# Fitting a helical minibinder to the Prp3 C-terminal domain

An exposed aromatic ring among charged and polar side chains poses a chemical problem: a binder has to cover the ring while leaving its neighbours either water or new partners. The target here, a small nuclear ribonucleoprotein Prp3 C-terminal domain-containing protein from Protostomia, offered such a site to a 92-residue minibinder. All structures and binding outcomes below were computed, and none was measured.

Target sequence: MGVHVAVYRVKDLFECASAKFKVEANASQLHMTGTVALHRGCCVVVVEGGPKQHAKYKRLMLHRIKWEEDMVKDADGSDVPNSCSLVWEGTVQQRAFGDMKFKVFAIEKQARAHFQSHRVEQYWDLAYSGAVLSQAD

Starting binder: MEEEEEEEEEEEEEEEEIEEEIEEIEEDLDELEKKVKNRPRFRKYFPEILEIIFRYAEEYAGSRRGRLEYIKLFLSKLLNYLDEEEDDEEEE

Predicted starting complex, target first:
Amino acid sequence: MGVHVAVYRVKDLFECASAKFKVEANASQLHMTGTVALHRGCCVVVVEGGPKQHAKYKRLMLHRIKWEEDMVKDADGSDVPNSCSLVWEGTVQQRAFGDMKFKVFAIEKQARAHFQSHRVEQYWDLAYSGAVLSQAD
Amino acid sequence: MEEEEEEEEEEEEEEEEIEEEIEEIEEDLDELEKKVKNRPRFRKYFPEILEIIFRYAEEYAGSRRGRLEYIKLFLSKLLNYLDEEEDDEEEE
């Protein structure tokens, strides 16, 4: 009877008002808690809730939102298709966040500190390490 | 037991109504994105226009449902505007 958690990495949510609405509105409607950290080149969406809600949210993030139809700037400034991947999912004892809020971090260390203050810095580390490895060469 | 079933049904109906509103908004957003593809100048500023709409709805609404209603209203007006502009362009 734990809380199911999913962590998604999105290449860019800064320029994607439509996607930002879908990300927040669906989490709210499903009564999921979480956070969205906006950092250039690596945006992280964390949602917390029940397994049924997560099945719906996974369909939203990986299938309903057509990330690849938008061209966005990579960390290097190159135009690339947007993307979203599920970085981690698991079950925890307690929610780490409240209602989903979007927070902007210009510096990677500040983004990590946000997660660290909620004692879940591993969520950021998993997403950020994947963003570095999946960068276009 | 019967009270629990009524409460569960009422919650399920409310959730379906909100989900339907969100789906309608998502459909309007998809339609708008399709319509602005053929207008590169407009597409450049489209995300900012949406941010203004979303921010305004958030500031004015007293509830999540009210926020969705404001968004639906503004997106509908924007769609109507673009449909009228599309018709004018075709006449030219």
């Amino acid at each position: 009877m734990g809380v199911h958690v999913a962590v998604y990495r999105v290449k860019d949510l800064f320029e994607c008002a439509s996607a930002k609405f879908k990300v927040e509105a669906n989490a709210s409607q499903l009564h999921m808690t979480g956070t969205v950290a906006l950092h250039r080149g690596c945006c992280v969406v964390v949602v917390e809730g029940g397994p049924k809600q997560h099945a719906k949210y996974k369909r939203l993030m990986l299938h309903r939102i057509k990330w690849e139809e938008d061209m966005v700037k990579d960390a290097d400034g190159s135009d690339v298709p947007n993307s979203c991947s599920l970085v981690w999912e698991g079950t925890v004892q307690q929610r780490a966040f409240g209602d989903m809020k979007f927070k902007v971090f210009a510096i990677e260390k500040q983004a990590r500190a946000h997660f660290q203050s909620h004692r879940v810095e591993q969520y950021w580390d998993l997403a950020y390490s994947g963003a570095v490895l999946s960068q276009a060469d | 037991m019967e009270e629990e079933e009524e409460e569960e049904e009422e919650e399920e109906e409310e959730e379906e109504e909100i989900e339907e509103e969100i789906e309608e908004i998502e459909e309007d957003l998809d339609e708008l994105e399709k319509k602005v593809k053929n207008r590169p100048r407009f597409r450049k500023y489209f995300p900012e226009i949406l941010e203004i709409i979303f921010r305004y709805a958030e500031e004015y609404a007293g509830s999540r449902r009210g926020r969705l209603e404001y968004i639906k209203l503004f997106l509908s007006k924007l769609l109507n505007y673009l449909d009228e502009e599309e018709d004018d362009e075709e006449e030219e």

At the start, binder Ile25 and Leu29 (helix 1), Phe54 (helix 2), and Leu68 and Ile71 (helix 3) surrounded target Phe21. Each variant was compared with its parent, the best design up to that point. Residues belong to the binder unless marked as the target's.

## Helix 1 and its polar partners

E15T+E26Q+D30Y changed three acids. Glu15 had hydrogen-bonded to target Gln29 and His31, and Asp30 had paired with target Lys22. Glu26 had rested on target Lys22, hydrogen-bonded to target Asn26 and formed a salt bridge with target Arg64. The prediction: a far worse binder. No reliable pose emerged. Removing acids opposite a basic patch may have contributed, but the mutations could not be judged separately.

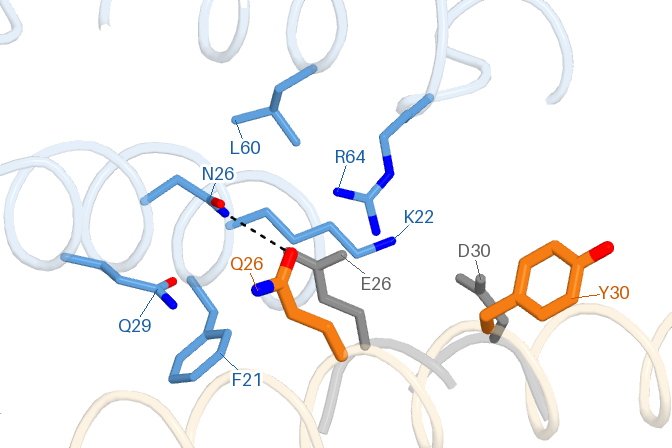
E26Q and D30Y near target Lys22, Asn26 and Arg64, with old side chains in gray, new ones in orange and target residues in blue. The close-ups each come from a single predicted structure, whose polar contacts are dashed; a bond that most other predictions lack is treated as absent in the text.

E15K+I18L+I25V altered Glu15 again, along with Ile18, which lay against target Gln29, and Ile25, against target Phe21. This variant was predicted to bind more weakly than the parent. Leu18 and Val25 kept their partners, while Lys15 retained only a backbone hydrogen bond to target Gln29. Losing the other contacts at position 15, including those with target His31, was a plausible cause.

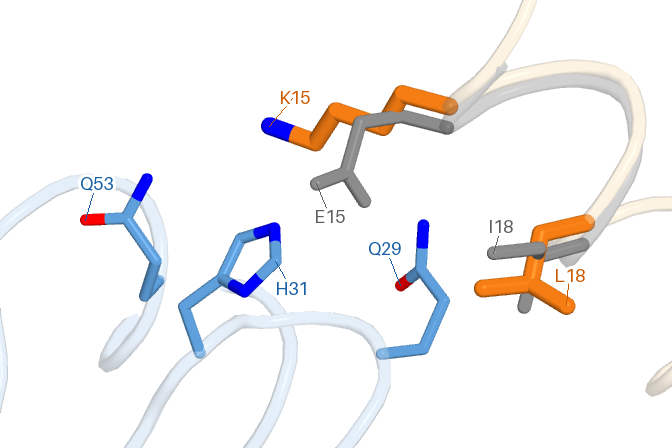
E15K and I18L beside target Gln29 and His31.

E26L+D30E+L50N replaced the acids facing target Lys22 and Arg64, plus Leu50, which covered target Ala17 and Ser18. It was likely a large setback. The binder could not be placed with confidence. Polar asparagine may have suited the alanine's methyl group poorly, although the helix 1 changes could also have mattered.

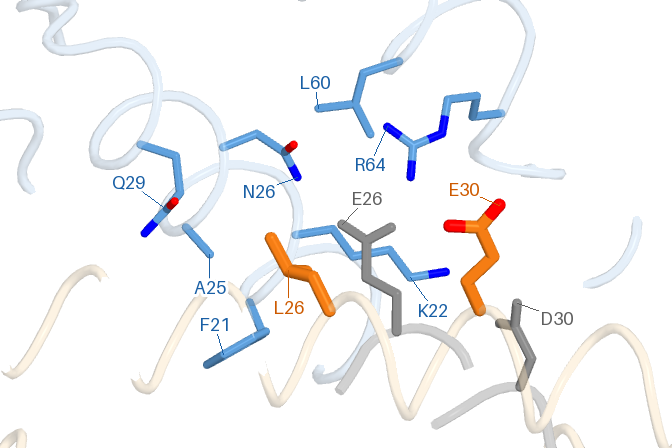
E26L and D30E with target Lys22, Asn26 and Arg64.

E19K+E48R+E84K reversed a charge on each helix. Glu19 had leaned on target Gln29, whereas Glu48 and Glu84 had no lasting partner on the target. With these mutations, the expected result was an improvement in binding, and the variant became the parent. Lys19 still met target Gln29 but sat near the like charge of target Lys56, and Arg48 and Lys84 made no stable contact. Target Gln29 lost its packing with Ile18 and its backbone hydrogen bond with Glu15. These contacts did not explain the gain; tempering the binder's large negative charge may have helped.

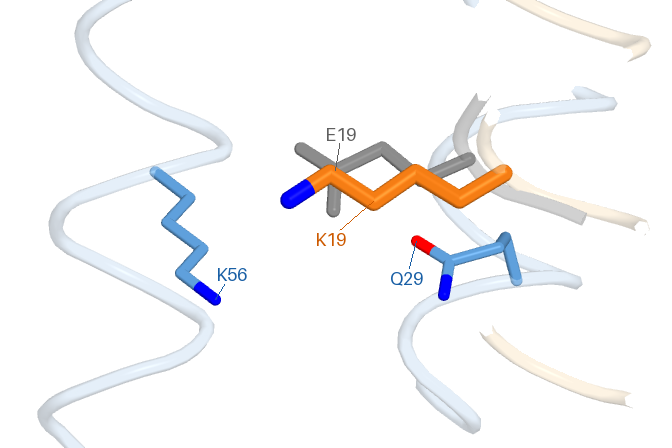
E19K beside target Gln29 and Lys56.

## Helix 2 and the middle of helix 1

R43K+E51D preserved both charges. Arg43 had no steady target contact, and Glu51, salt-bridged to target Lys20 at the start, now only grazed target Ala17 and Lys20. Predicted binding trailed that of the parent. Neither new residue engaged the target, and Leu50 slipped off target Ser18. Such small contact changes left the cause unclear.

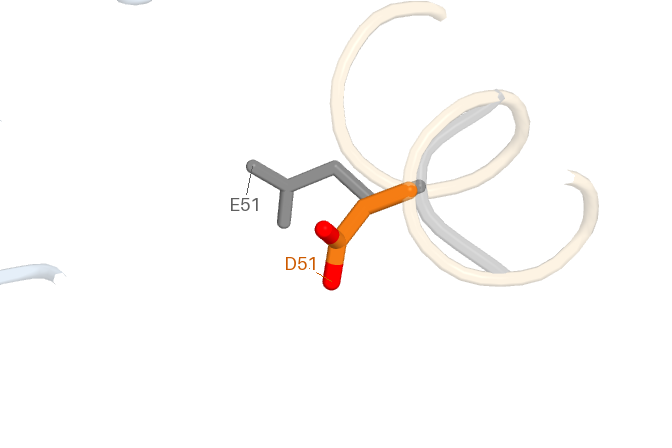
E51D, with the old binder laid onto the new pose.

E15D+E26I+F54R changed Glu15, which lay on target His31, Glu26, which met target Lys22, Asn26 and Arg64, and Phe54, which spanned target Ala17 and Phe21. The computed outcome was strongly negative for binding, with no dependable pose. Burying a charge is costly, so arginine in place of Phe54 was a reasonable suspect, though not an isolated one.

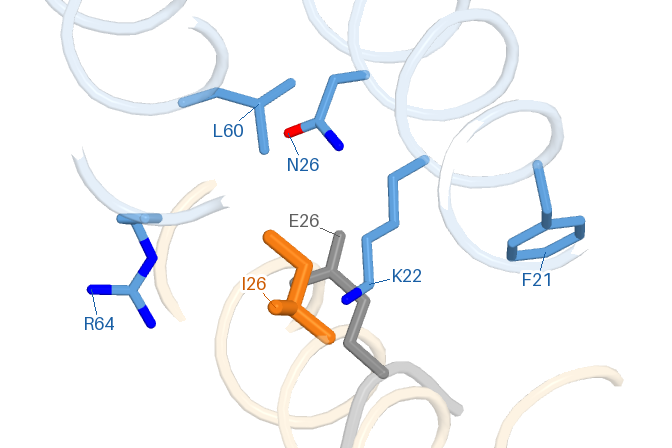
E26I among target Phe21, Lys22, Asn26 and Arg64.

K19N+E26W+L50I replaced Lys19 beside target Gln29, Glu26 beside target Asn26 and Arg64, and Leu50 over target Ala17 and Ser18. The modelled result: a much worse binder. Its placement was too uncertain to reveal contacts. Tryptophan's bulk or isoleucine's branching near the backbone may have spoiled the fit.

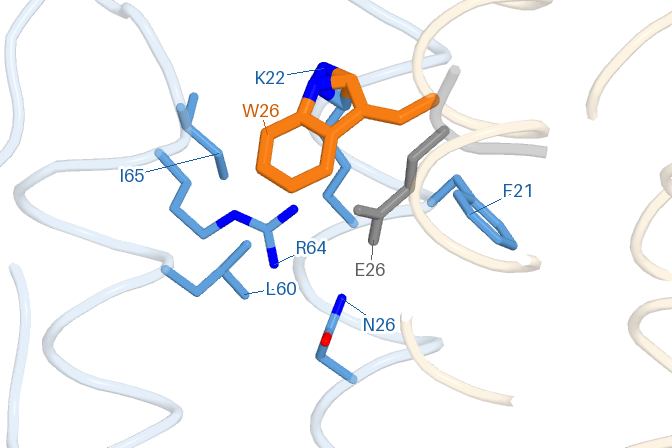
E26W with target Lys22, Asn26, Leu60 and Arg64.

E51K+F54M changed Glu51, at the fringe of target Ala17 and Lys20, and Phe54, seated on target Ala17 and Phe21. Against the parent, the variant was computed to bind more weakly. Met54 held target Phe21 but lost target Ala17, which Lys51 only brushed. A flexible thioether probably covered this patch less fully than a ring, and a positive charge near target Lys20 may have added a cost.

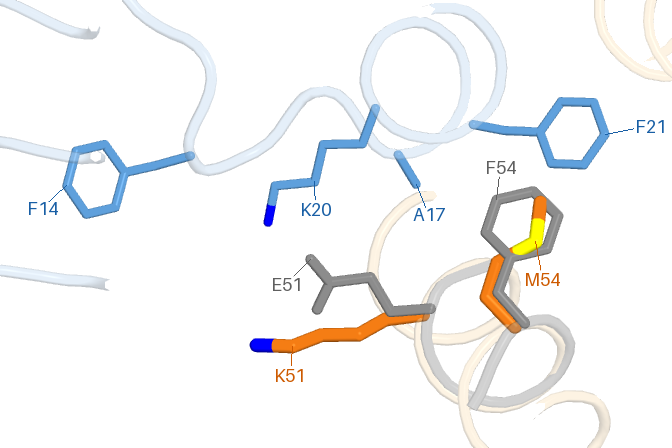
F54M and E51K facing target Ala17, Lys20 and Phe21.

E33P+E51L replaced Glu33, hydrogen-bonded to target Ser18, and the lightly engaged Glu51. This was a predicted setback. Leu51 settled against target Glu15, Ala17 and Lys20, and Glu26 reached target Phe21, but Pro33 made no stable contact and Leu50 left target Ser18. Proline lacks the backbone NH that a helix uses, so it may have distorted helix 1 enough to outweigh the added packing.

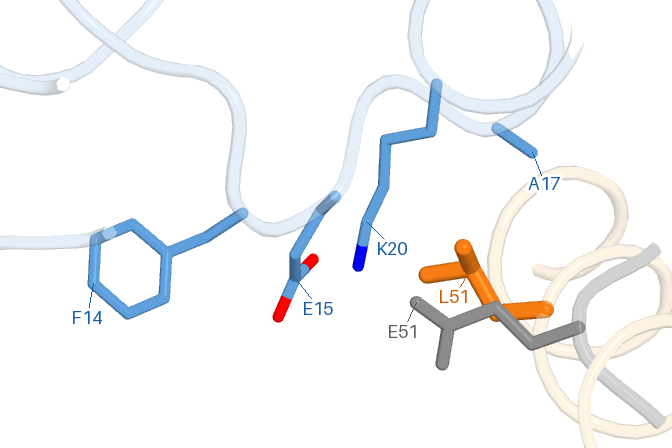
E51L beside target Glu15, Ala17 and Lys20.

## Helix 3 and the aromatic ring

E33S+R67K+L68Q altered Glu33 at target Ser18, Arg67, salt-bridged to target Glu24, and Leu68, resting on target Phe21. The expected result was a large loss of binding. Ser33 and Gln68 had no steady target partners, and Lys67 scarcely reached target Glu24. Giving up polar contacts and nonpolar cover together probably accounted for the decline.

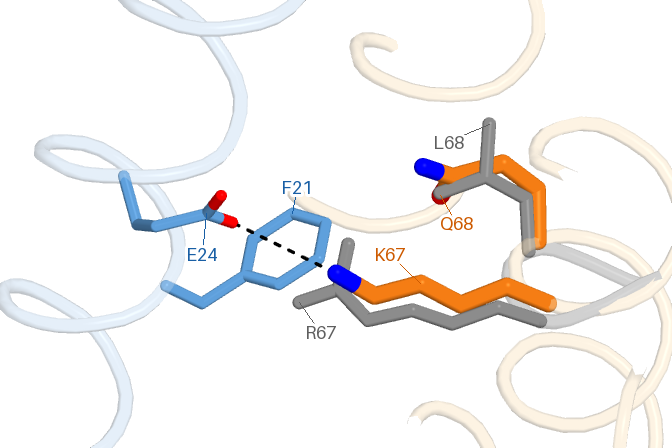
R67K and L68Q near target Phe21 and Glu24.

K19E+I22M+L68K changed Lys19 near target Gln29 and Lys56, Ile22 on target Ala25 and Gln29, and Leu68 on target Phe21. Modelled binding fell far behind that of the parent. The binder shifted, with Met22 keeping its partners and new salt bridges joining Glu19 to target Lys56 and Arg59, and Glu23 to target Arg64. However, positions 25 and 68 came off target Phe21, Phe54 off target Ala17, and Leu50 off target Ser18. The new ion pairs apparently could not repay the lost packing.

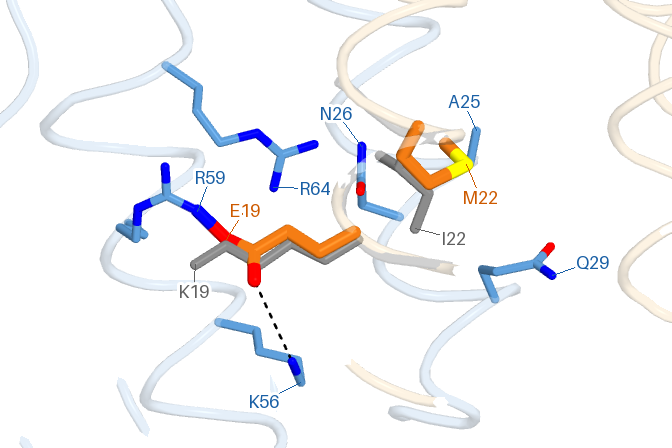
I22M and K19E near target Ala25, Gln29, Lys56 and Arg59, with the old binder laid onto the new pose.

## The target loop and its neighbouring helix

E11K+P47N replaced Glu11, which had no regular target contact, and Pro47, which skimmed target Glu15 and Ala17. The computed outcome was positive for binding, and this variant became the parent. Asn47 nestled against both residues and hydrogen-bonded to target Glu15 and to the backbone of target Cys16 and Ala17. An amide side chain can donate and accept hydrogen bonds, as proline's ring cannot, which suits exposed backbone. That was the likeliest explanation, although Lys11, still without a partner, may have helped through overall charge.

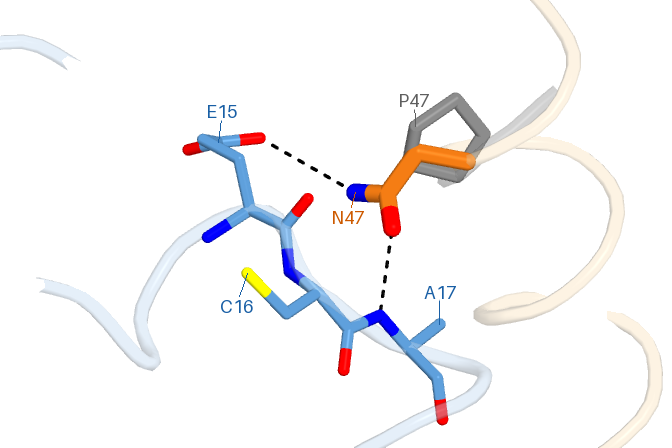
P47N beside target Glu15, Cys16 and Ala17.

I25Y+E51K changed Ile25, on target Phe21, and Glu51, in faint contact with target Phe14, Ala17 and Lys20. The prediction: a far worse binder, with no trustworthy pose. Tyrosine may have crowded the ring, and Lys51 may have repelled target Lys20, but neither effect was tested alone.

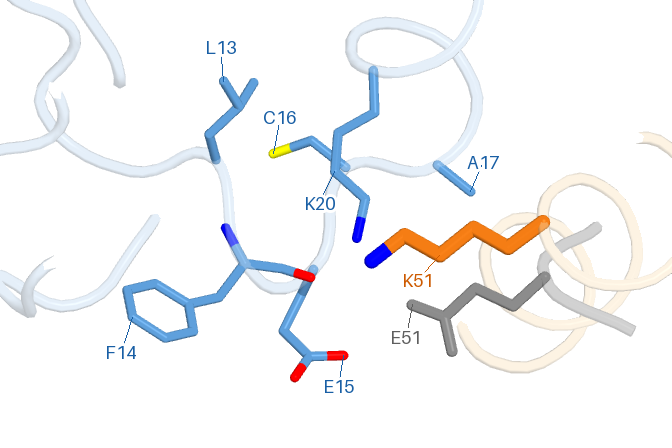
E51K near target Phe14, Ala17 and Lys20, with the variant laid onto the earlier design's pose.

E33N+R67A+L68W returned to the binder's contacts with target Ser18, Glu24 and Phe21, respectively. The variant was expected to bind more weakly than the parent. Asn33 hardly reached target Ser18, and Leu50 lost it. Ala67 made no contact, but the binder's own Arg64 took over the salt bridge to target Glu24. Trp68 stayed on target Phe21 while Ile71 came away, suggesting that the large indole displaced a neighbour.

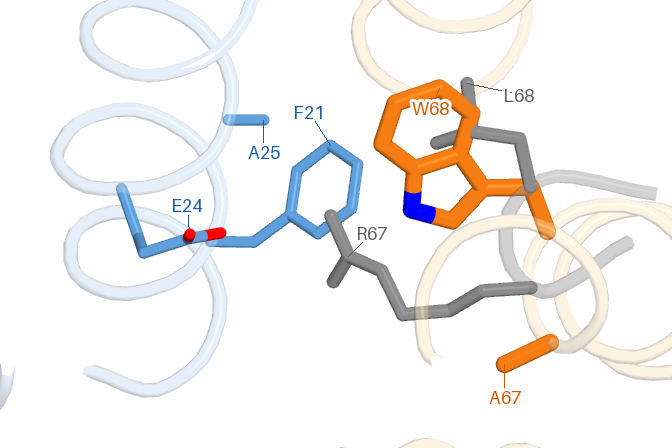
L68W and R67A with target Phe21, Glu24 and Ala25.

## The rim around the ring

E26V+R67Y replaced Glu26, engaged with target Lys22, Asn26 and Arg64, and Arg67, paired with target Glu24. It was likely a wash, and the parent was kept. Val26 packed against target Phe21, Lys22 and Arg64, while Tyr67 just brushed the ring. New salt bridges linked Asp30 to target Arg64 and Glu33 to target Lys22, perhaps compensating for those removed. Glu26 was therefore replaceable in this setting, a caution against blaming earlier losses on that position alone.

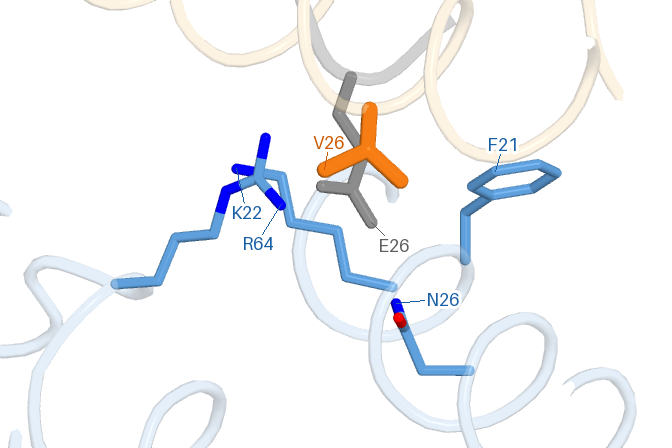
E26V among target Phe21, Lys22, Asn26 and Arg64.

E33D+E51D shortened the acid bonded to target Ser18 and the one grazing target Phe14, Ala17 and Lys20. The predicted result was essentially no change in binding, so the parent stayed. Asp33 kept the hydrogen bond, Asp51 formed a salt bridge with target Lys20, and Leu50 lost target Ser18. Gain and loss may have balanced. This also hinted that R43K had mattered in R43K+E51D, although the parents differed.

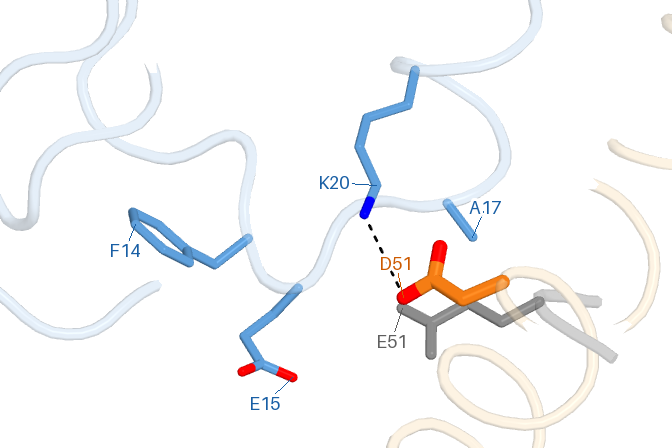
E51D near target Phe14, Ala17 and Lys20.

I25V+N80K trimmed Ile25, on target Phe21, and changed Asn80, which had no stable target partner. Computed binding resembled that of the parent, which was retained. Val25 still reached the ring, and Lys80 remained unengaged. A smaller aliphatic residue seemed sufficient, pointing toward the other mutations as the cause of the E15K+I18L+I25V loss.

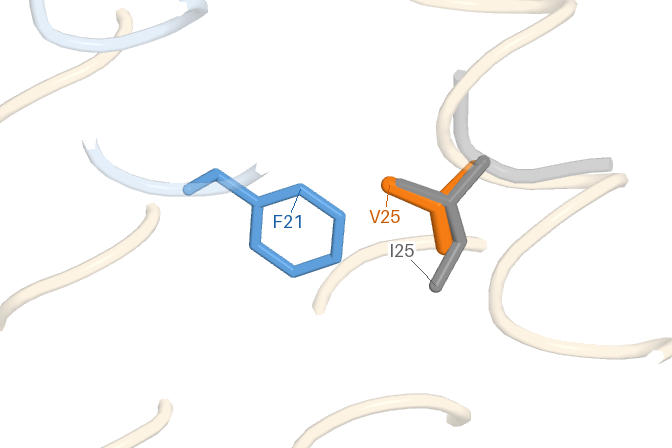
I25V beside target Phe21.

N47F+L50Y+R67Y put aromatic rings in place of Asn47, bonded to target Glu15, Cys16 and Ala17, Leu50, on target Ala17 and Ser18, and Arg67, paired with target Glu24. The computed outcome was strongly negative for binding. Phe47 kept the packing but none of the hydrogen bonds, Tyr50 held only target Ala17, and Tyr67 had no steady partner. Phe54 left target Ala17, Ile22 and Glu26 gained target Phe21, and Asp30 replaced Glu33 at target Ser18. Since R67Y had been tolerated alongside E26V, lost hydrogen bonds and crowding on helix 2 were the likelier causes.

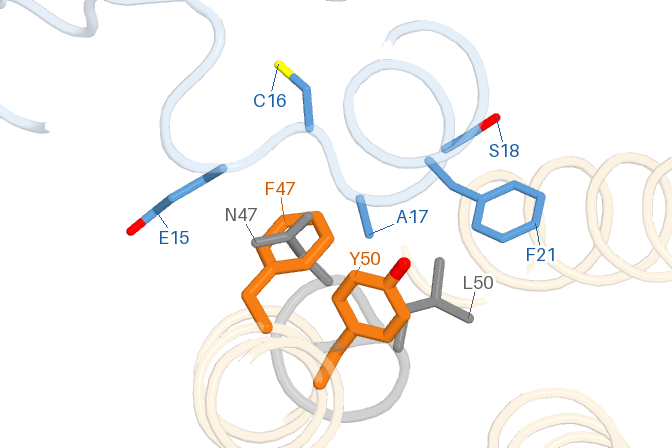
N47F and L50Y along target Glu15, Cys16, Ala17 and Ser18.

## The whole interface

The best design carried E11K+E19K+P47N+E48R+E84K and was predicted to bind far better than the start. Its confidently modelled interface also included a salt bridge between Arg43 and target Asp70.

Final binder: MEEEEEEEEEKEEEEEEIKEEIEEIEEDLDELEKKVKNRPRFRKYFNRILEIIFRYAEEYAGSRRGRLEYIKLFLSKLLNYLDKEEDDEEEE

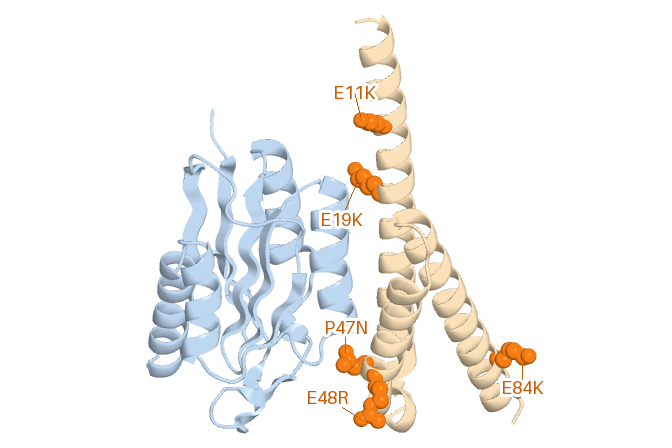
The final complex, with the target in pale blue, the binder in pale orange and side chains that differ from the start as orange spheres.

The predictions favored a nonpolar cradle for target Phe21, built from Ile25, Leu29, Phe54, Leu68 and Ile71, and flanked by Leu50 on target Ala17 and Ile22 on target Ala25. Around it, they favored asparagine at 47 for the target's exposed backbone, Glu15 for target His31, an acid at 33 for target Ser18, and acids at 26 and 30 facing target Lys22 and Arg64. Arg67 supplied a partner for target Glu24, and a less acidic binder surface accompanied both gains.

The models tolerated valine at 25, aspartate at 33 and 51, and E26V together with R67Y. They disfavored variants with polar or charged residues at 50, 54 or 68, bulky aromatics at 25, 47, 50 or 68, lysine at 51, or proline at 33, although each of these came with other mutations. Above all, the predictions argued against trading close packing around target Phe21 and Ala17 for extra contacts elsewhere.